Nanobody mutations against an archaeal HicA family toxin

A site that mixes charged, polar and greasy side chains poses an awkward chemical problem: a binder must cover the nonpolar parts while replacing the hydrogen bonds that polar groups lose when water is displaced. Here such a site, formed mostly by helices and loops, lay on a HicA family addiction module toxin from a Nitrososphaeria archaeon.

Target sequence (possibly one domain of the protein): MSRLPNLSARDVAKRLHKLCFKKERQKGSRLTLGRSTGEKVTLPVHCDRELSRGVMKQVINLLEDRFNYTRPEAIEFLRTGRPLKIDCPLTY

Starting nanobody: QVQLVESGGGLVQAGDSLRVSCAGSGFAFSSFALGWFRQAPGKEREFVASIFRSGKIYYADSVRGRFTISRDNAESMMYLQMNSLKPEDTAVYYCAAVIRLYGGPRSPSGYDYWGQGTQVTVSS

All structures and changes in binding were computed, and none was checked by experiment. Numbering is sequential along each chain and follows no antibody scheme. Every mutation was in the nanobody, and each mutant was built from and compared with the best design so far.

Val98→Thr greatly reduced predicted binding. This CDR3 valine had only grazed target Asn68, and the mutant could not be placed reliably on the toxin. So slight a contact did not explain the loss, though the new hydroxyl may have disturbed the base of the loop.

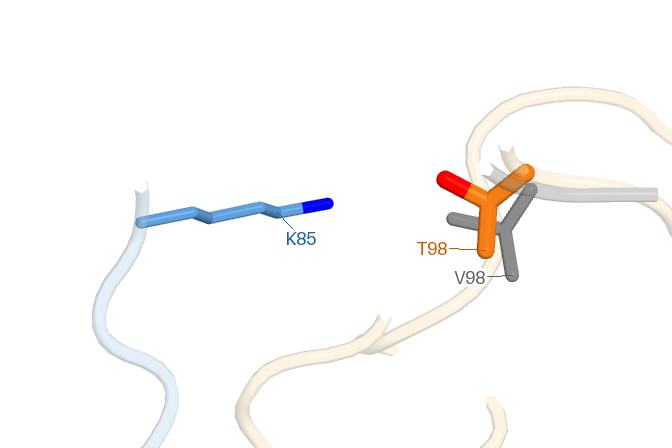
Val98→Thr is shown with target Lys85, with the old side chain gray, the new one orange and the target's residues blue. Only one of the repeated predictions is pictured each time, with dashes for its possible hydrogen bonds; the text follows the consensus of the predictions, so the two can differ.

Ala33→Thr, Arg100→Val and Leu101→Tyr together ranked far worse, leaving no dependable model of the complex. Ala33 in CDR1 had rested against target Asn68. In CDR3, Arg100 had formed a salt bridge with target Glu73, and Leu101 a backbone-to-backbone hydrogen bond with target Phe67. Any of these changes could have been responsible.

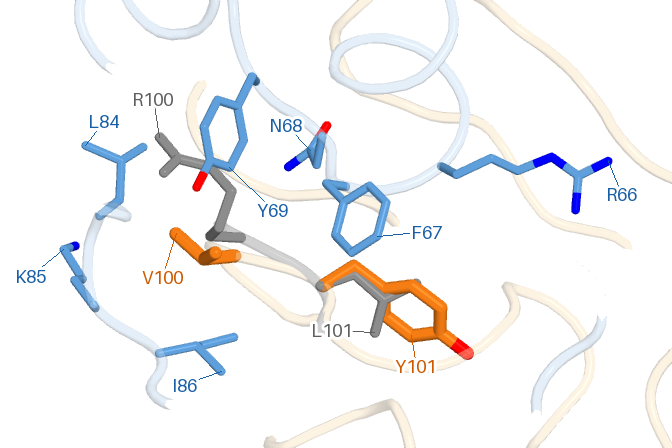
Arg100→Val and Leu101→Tyr are shown with target residues including Phe67, Asn68 and Tyr69.

Combining Phe32→Asn, Ala33→Leu and Ile99→Asn was predicted to impair binding severely. The original residues all met target Asn68: Phe32 marginally, Ala33 by packing and Ile99 through a backbone hydrogen bond. Leucine may have crowded this spot, but the mutant's placement was too uncertain to tell.

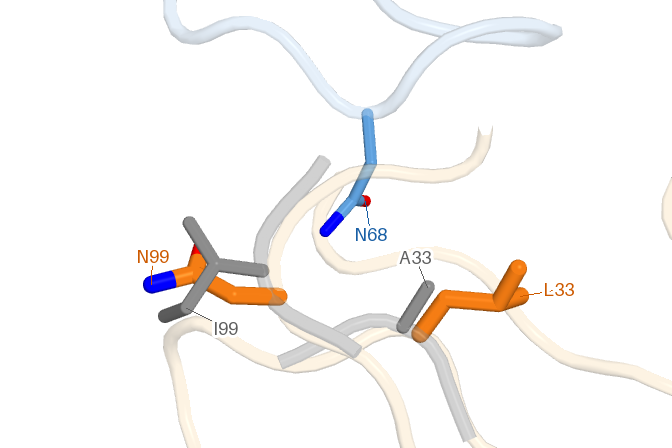
Ile99→Asn and Ala33→Leu are shown with target Asn68.

The mutant carrying Phe32→Tyr, Ser54→His and Tyr58→Pro underperformed in silico, and its binding mode was unresolved. In CDR2, Ser54 had hydrogen-bonded to target Asp65, while Tyr58 had bonded to that residue's backbone and leaned on target Arg66. A bulky histidine or a backbone-constraining proline could plausibly have upset this arrangement.

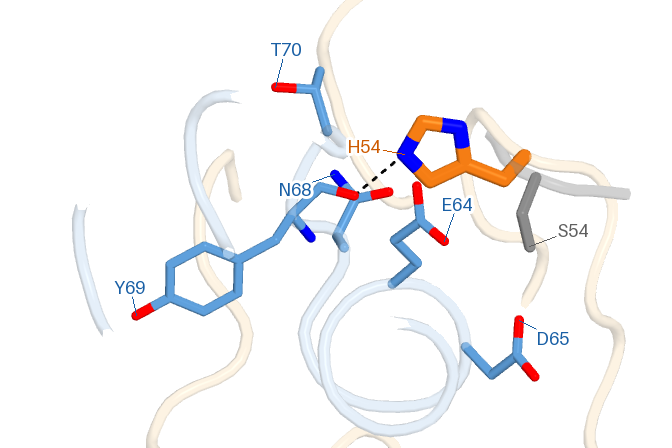
Ser54→His is shown with target residues including Glu64, Asp65 and Asn68.

Arg100→Val alone sharply decreased predicted affinity, and no convincing complex emerged. Arginine had lain against target Phe67 and Tyr69 while pairing its charge with Glu73. Short, nonpolar valine probably could neither span the rings nor satisfy the carboxylate, which may also account for the earlier mutant containing it.

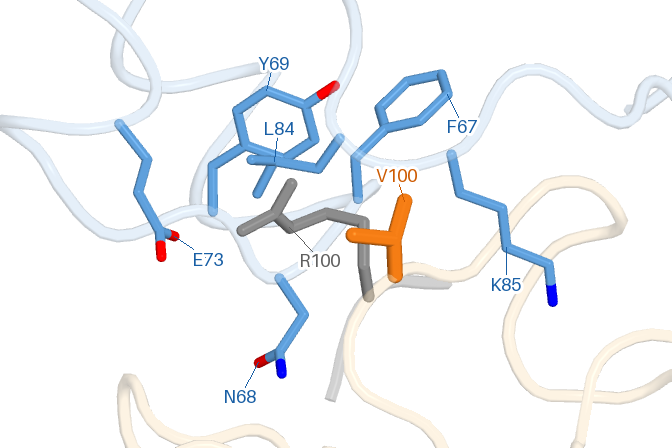
Arg100→Val is shown with target residues including Phe67, Tyr69 and Glu73.

With Phe32→Tyr by itself, predicted binding improved, and the mutation was kept. Either ring only brushed target Asn68, so the contacts offered no explanation. The result did suggest that the earlier loss involving this tyrosine came from its companions at positions 54 or 58.

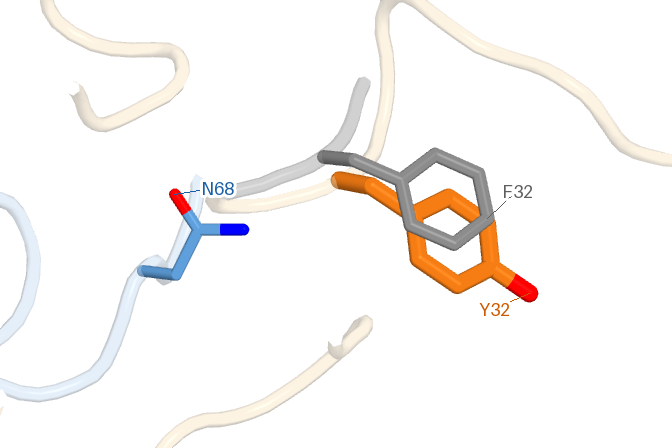
Phe32→Tyr is shown with target Asn68.

Ile99→Lys, Arg100→Tyr and Gly103→Leu together outperformed the best design so far in silico and were carried forward. Tyr100 replaced the salt bridge to target Glu73 with a hydrogen bond and packed against target Tyr69, Glu73 and Leu84, giving up arginine's contacts with Phe67 and Asn68. Position 100 therefore seemed to need reach and a polar tip more than a charge. Lys99 retained the backbone bond to target Asn68, and Leu103 hardly reached target Thr37. Nanobody Tyr102 also traded contacts with target Leu84 and Ile86 for Tyr69 and Lys85. No single mutation could be credited.

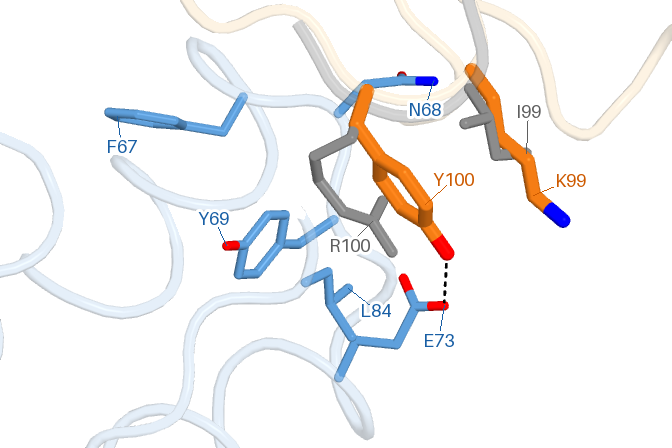
Arg100→Tyr and Ile99→Lys are shown with target residues including Asn68, Tyr69, Glu73 and Leu84.

Predicted affinity fell steeply with Tyr102→Gln. The tyrosine had nestled among target Leu19, Phe67, Tyr69 and Lys85, hydrogen-bonding to Tyr69 and the Lys85 backbone. Glutamine kept the backbone bond to target Arg35, added a side-chain bond to it and lay against Lys85 and Asp87. That polar gain apparently could not repay the loss of a ring on the hydrophobic patch.

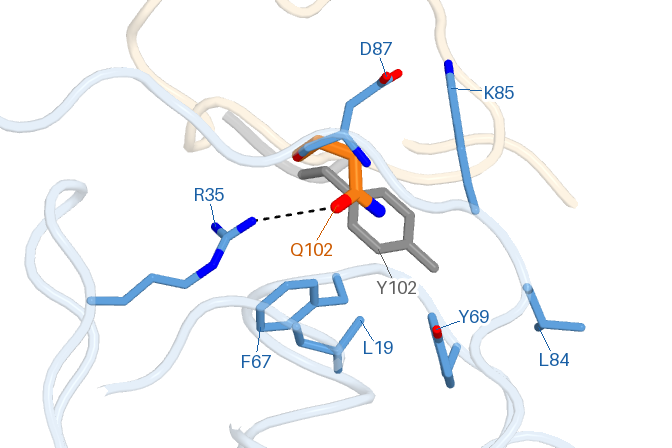
Tyr102→Gln is shown with target residues including Leu19, Arg35, Phe67 and Tyr69.

Ala33→His, Lys56→Asn and Leu101→Gln ranked far worse as a set and gave no trustworthy complex. The replaced residues had contacted target Asn68, Asp65 and Phe67, respectively. Every larger residue tried at position 33 had accompanied a heavy loss, hinting at limited room, although none was tested alone.

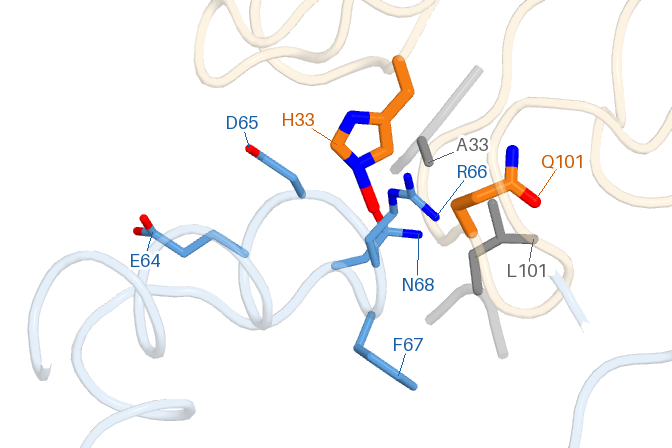
Leu101→Gln and Ala33→His are shown with the target stretch from Glu64 to Asn68.

Ser31→Ile, Phe52→Met and Arg53→Asn were jointly predicted to improve binding, and all were retained. Ile31 kept the backbone bond to target Asn68 and added packing against Thr70. Met52 touched only target Asp65, whereas phenylalanine had also covered Arg66 and Asn68. Asn53 gave up arginine's contact with target Thr70, but its amide hydrogen-bonded to the Asn68 side chain and the backbone of Asn68 and Tyr69. An amide both donates and accepts hydrogen bonds, which likely suited this loop. Elsewhere, Lys99 gained a salt bridge to target Glu73, and Leu101 settled against target Phe67.

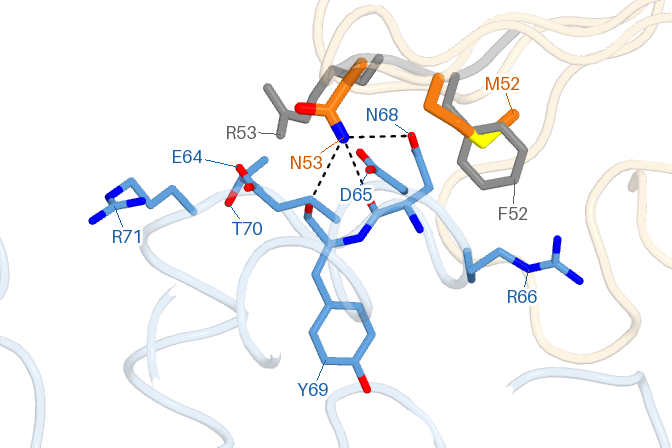
Arg53→Asn and Phe52→Met are shown with target residues including Asp65, Asn68, Tyr69 and Thr70.

Predicted binding was much reduced by Tyr100→Val, Leu101→Trp and Pro105→Glu, and the mutant's position on the target was uncertain. Valine lacked the hydroxyl that had reached target Glu73 and had already fared poorly here. Tryptophan may have been too large beside target Phe67, while Pro105 had merely skimmed target Arg66. Their separate effects remained unknown.

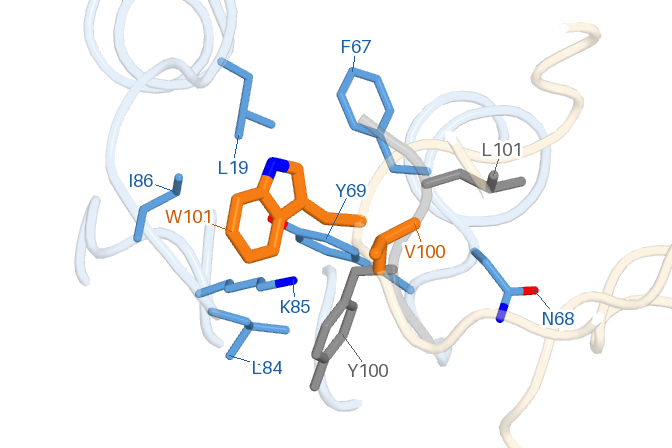
Leu101→Trp and Tyr100→Val are laid onto the earlier design's pose, with target residues including Phe67, Tyr69 and Leu84.

Tyr58→Phe left predicted binding essentially unchanged and was not adopted. The ring still lay against target Arg66, but the hydrogen bond to the Asp65 backbone disappeared, as did the contact between nanobody Tyr102 and target Leu19. The hydroxyl thus appeared dispensable, perhaps because water could serve that backbone equally well.

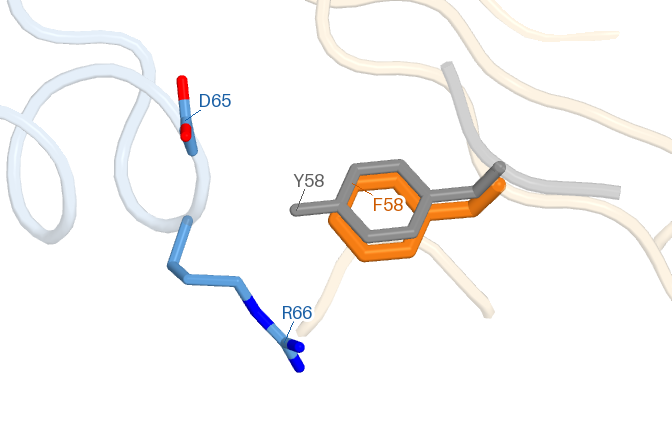
Tyr58→Phe is shown with target Asp65 and Arg66.

A mutant with Met52→Leu, Lys99→Pro and Leu101→Ala underperformed badly in silico and yielded no reliable binding mode. Met52 had touched target Asp65, Lys99 had engaged target Asn68 and Glu73, and Leu101 had covered target Phe67. Proline has neither a charge nor a backbone NH, and alanine offers little surface, so the CDR3 changes were plausible, though unproven, causes.

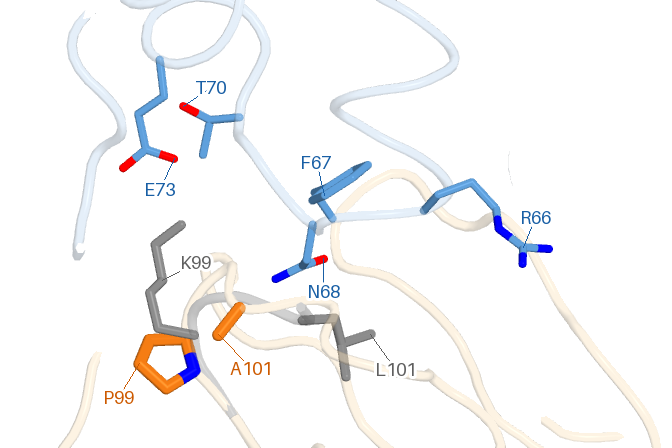
Leu101→Ala and Lys99→Pro are laid onto the earlier design's pose, with target residues including Phe67, Asn68 and Glu73.

Tyr32→Val ranked worse. Contact with target Asn68 stayed marginal and again explained little. Since tyrosine outranked both phenylalanine and valine, its hydroxyl-bearing ring may have helped support the nanobody's own loops.

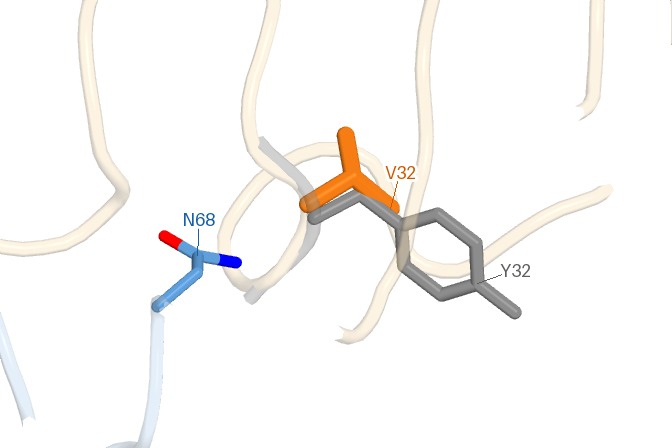
Tyr32→Val is shown with target Asn68.

The reversion Asn53→Arg decreased predicted affinity. Arginine kept the backbone bond to target Asn68 and lay against Asn68 and Thr70, but the amide's hydrogen bonds were gone. Ile31 also lost touch with target Thr70, and Lys99 lost its salt bridge to target Glu73. This single change supported a contribution from Asn53 to the earlier gain.

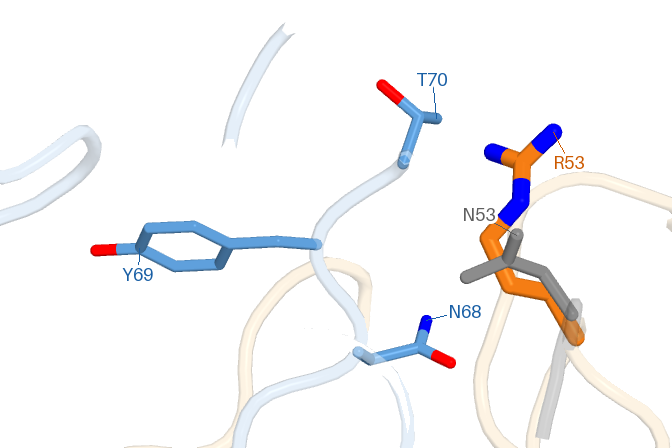
Asn53→Arg is shown with target Asn68, Tyr69 and Thr70.

Ala28→Thr, Met52→Phe and Tyr100→Arg ranked about level with the best design so far and were not kept. Position 28 made no lasting target contact in either form. Phe52 recovered its packing against target Arg66 and Asn68, and Arg100 its salt bridge to target Glu73, while nanobody Tyr102 lost hold of target Tyr69. Either residue seemed acceptable at positions 52 and 100, although opposing effects might have cancelled.

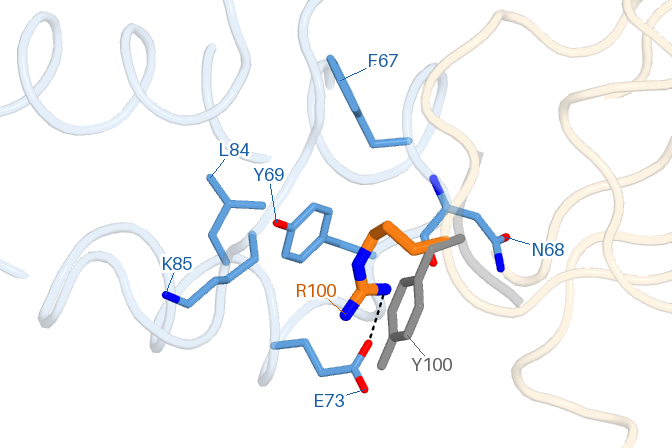
Tyr100→Arg is shown with target residues including Phe67, Tyr69, Glu73 and Leu84.

The best design overall carried Ser31→Ile, Phe32→Tyr, Phe52→Met, Arg53→Asn, Ile99→Lys, Arg100→Tyr and Gly103→Leu. It ranked far better than the starting nanobody, and its interface was modelled with confidence.

Final sequence: QVQLVESGGGLVQAGDSLRVSCAGSGFAFSIYALGWFRQAPGKEREFVASIMNSGKIYYADSVRGRFTISRDNAESMMYLQMNSLKPEDTAVYYCAAVKYLYLGPRSPSGYDYWGQGTQVTVSS

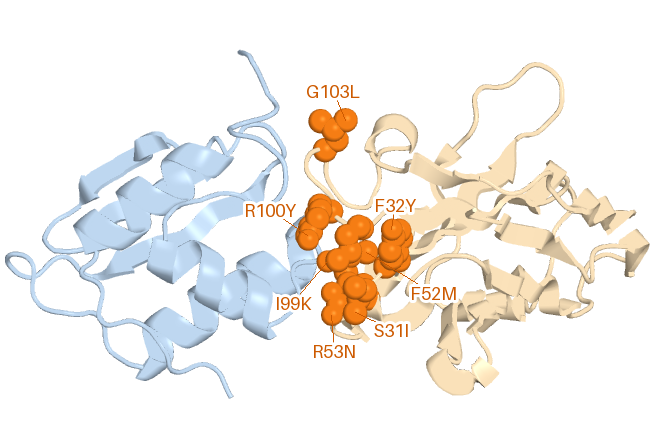
The final complex is shown with the target pale blue, the nanobody pale orange and the side chains that differ from the start as orange spheres.

The predictions favored a binder that surrounded target Asn68 with hydrogen bonds, from the backbone at positions 31, 53 and 99 and from an asparagine side chain at 53. Beside this polar centre, they favored tyrosine at 102 against target Phe67 and Tyr69, and a long hydrogen-bond donor at 100, tyrosine or arginine, reaching target Glu73. Tyrosine was also preferred at 32 despite scant contact. Leu101 against target Phe67, Lys99 near target Glu73 and CDR2 across target Asp65 and Arg66 completed the modelled interface, with either tyrosine or phenylalanine serving at 58.

The clearest things to avoid, by these predictions, were threonine at 98, valine at 100 and glutamine at 102, followed by valine at 32 and arginine at 53. Larger residues at 33, replacements for Leu101 and prolines at 58 or 99 also looked unfavorable, but were seen only alongside other mutations.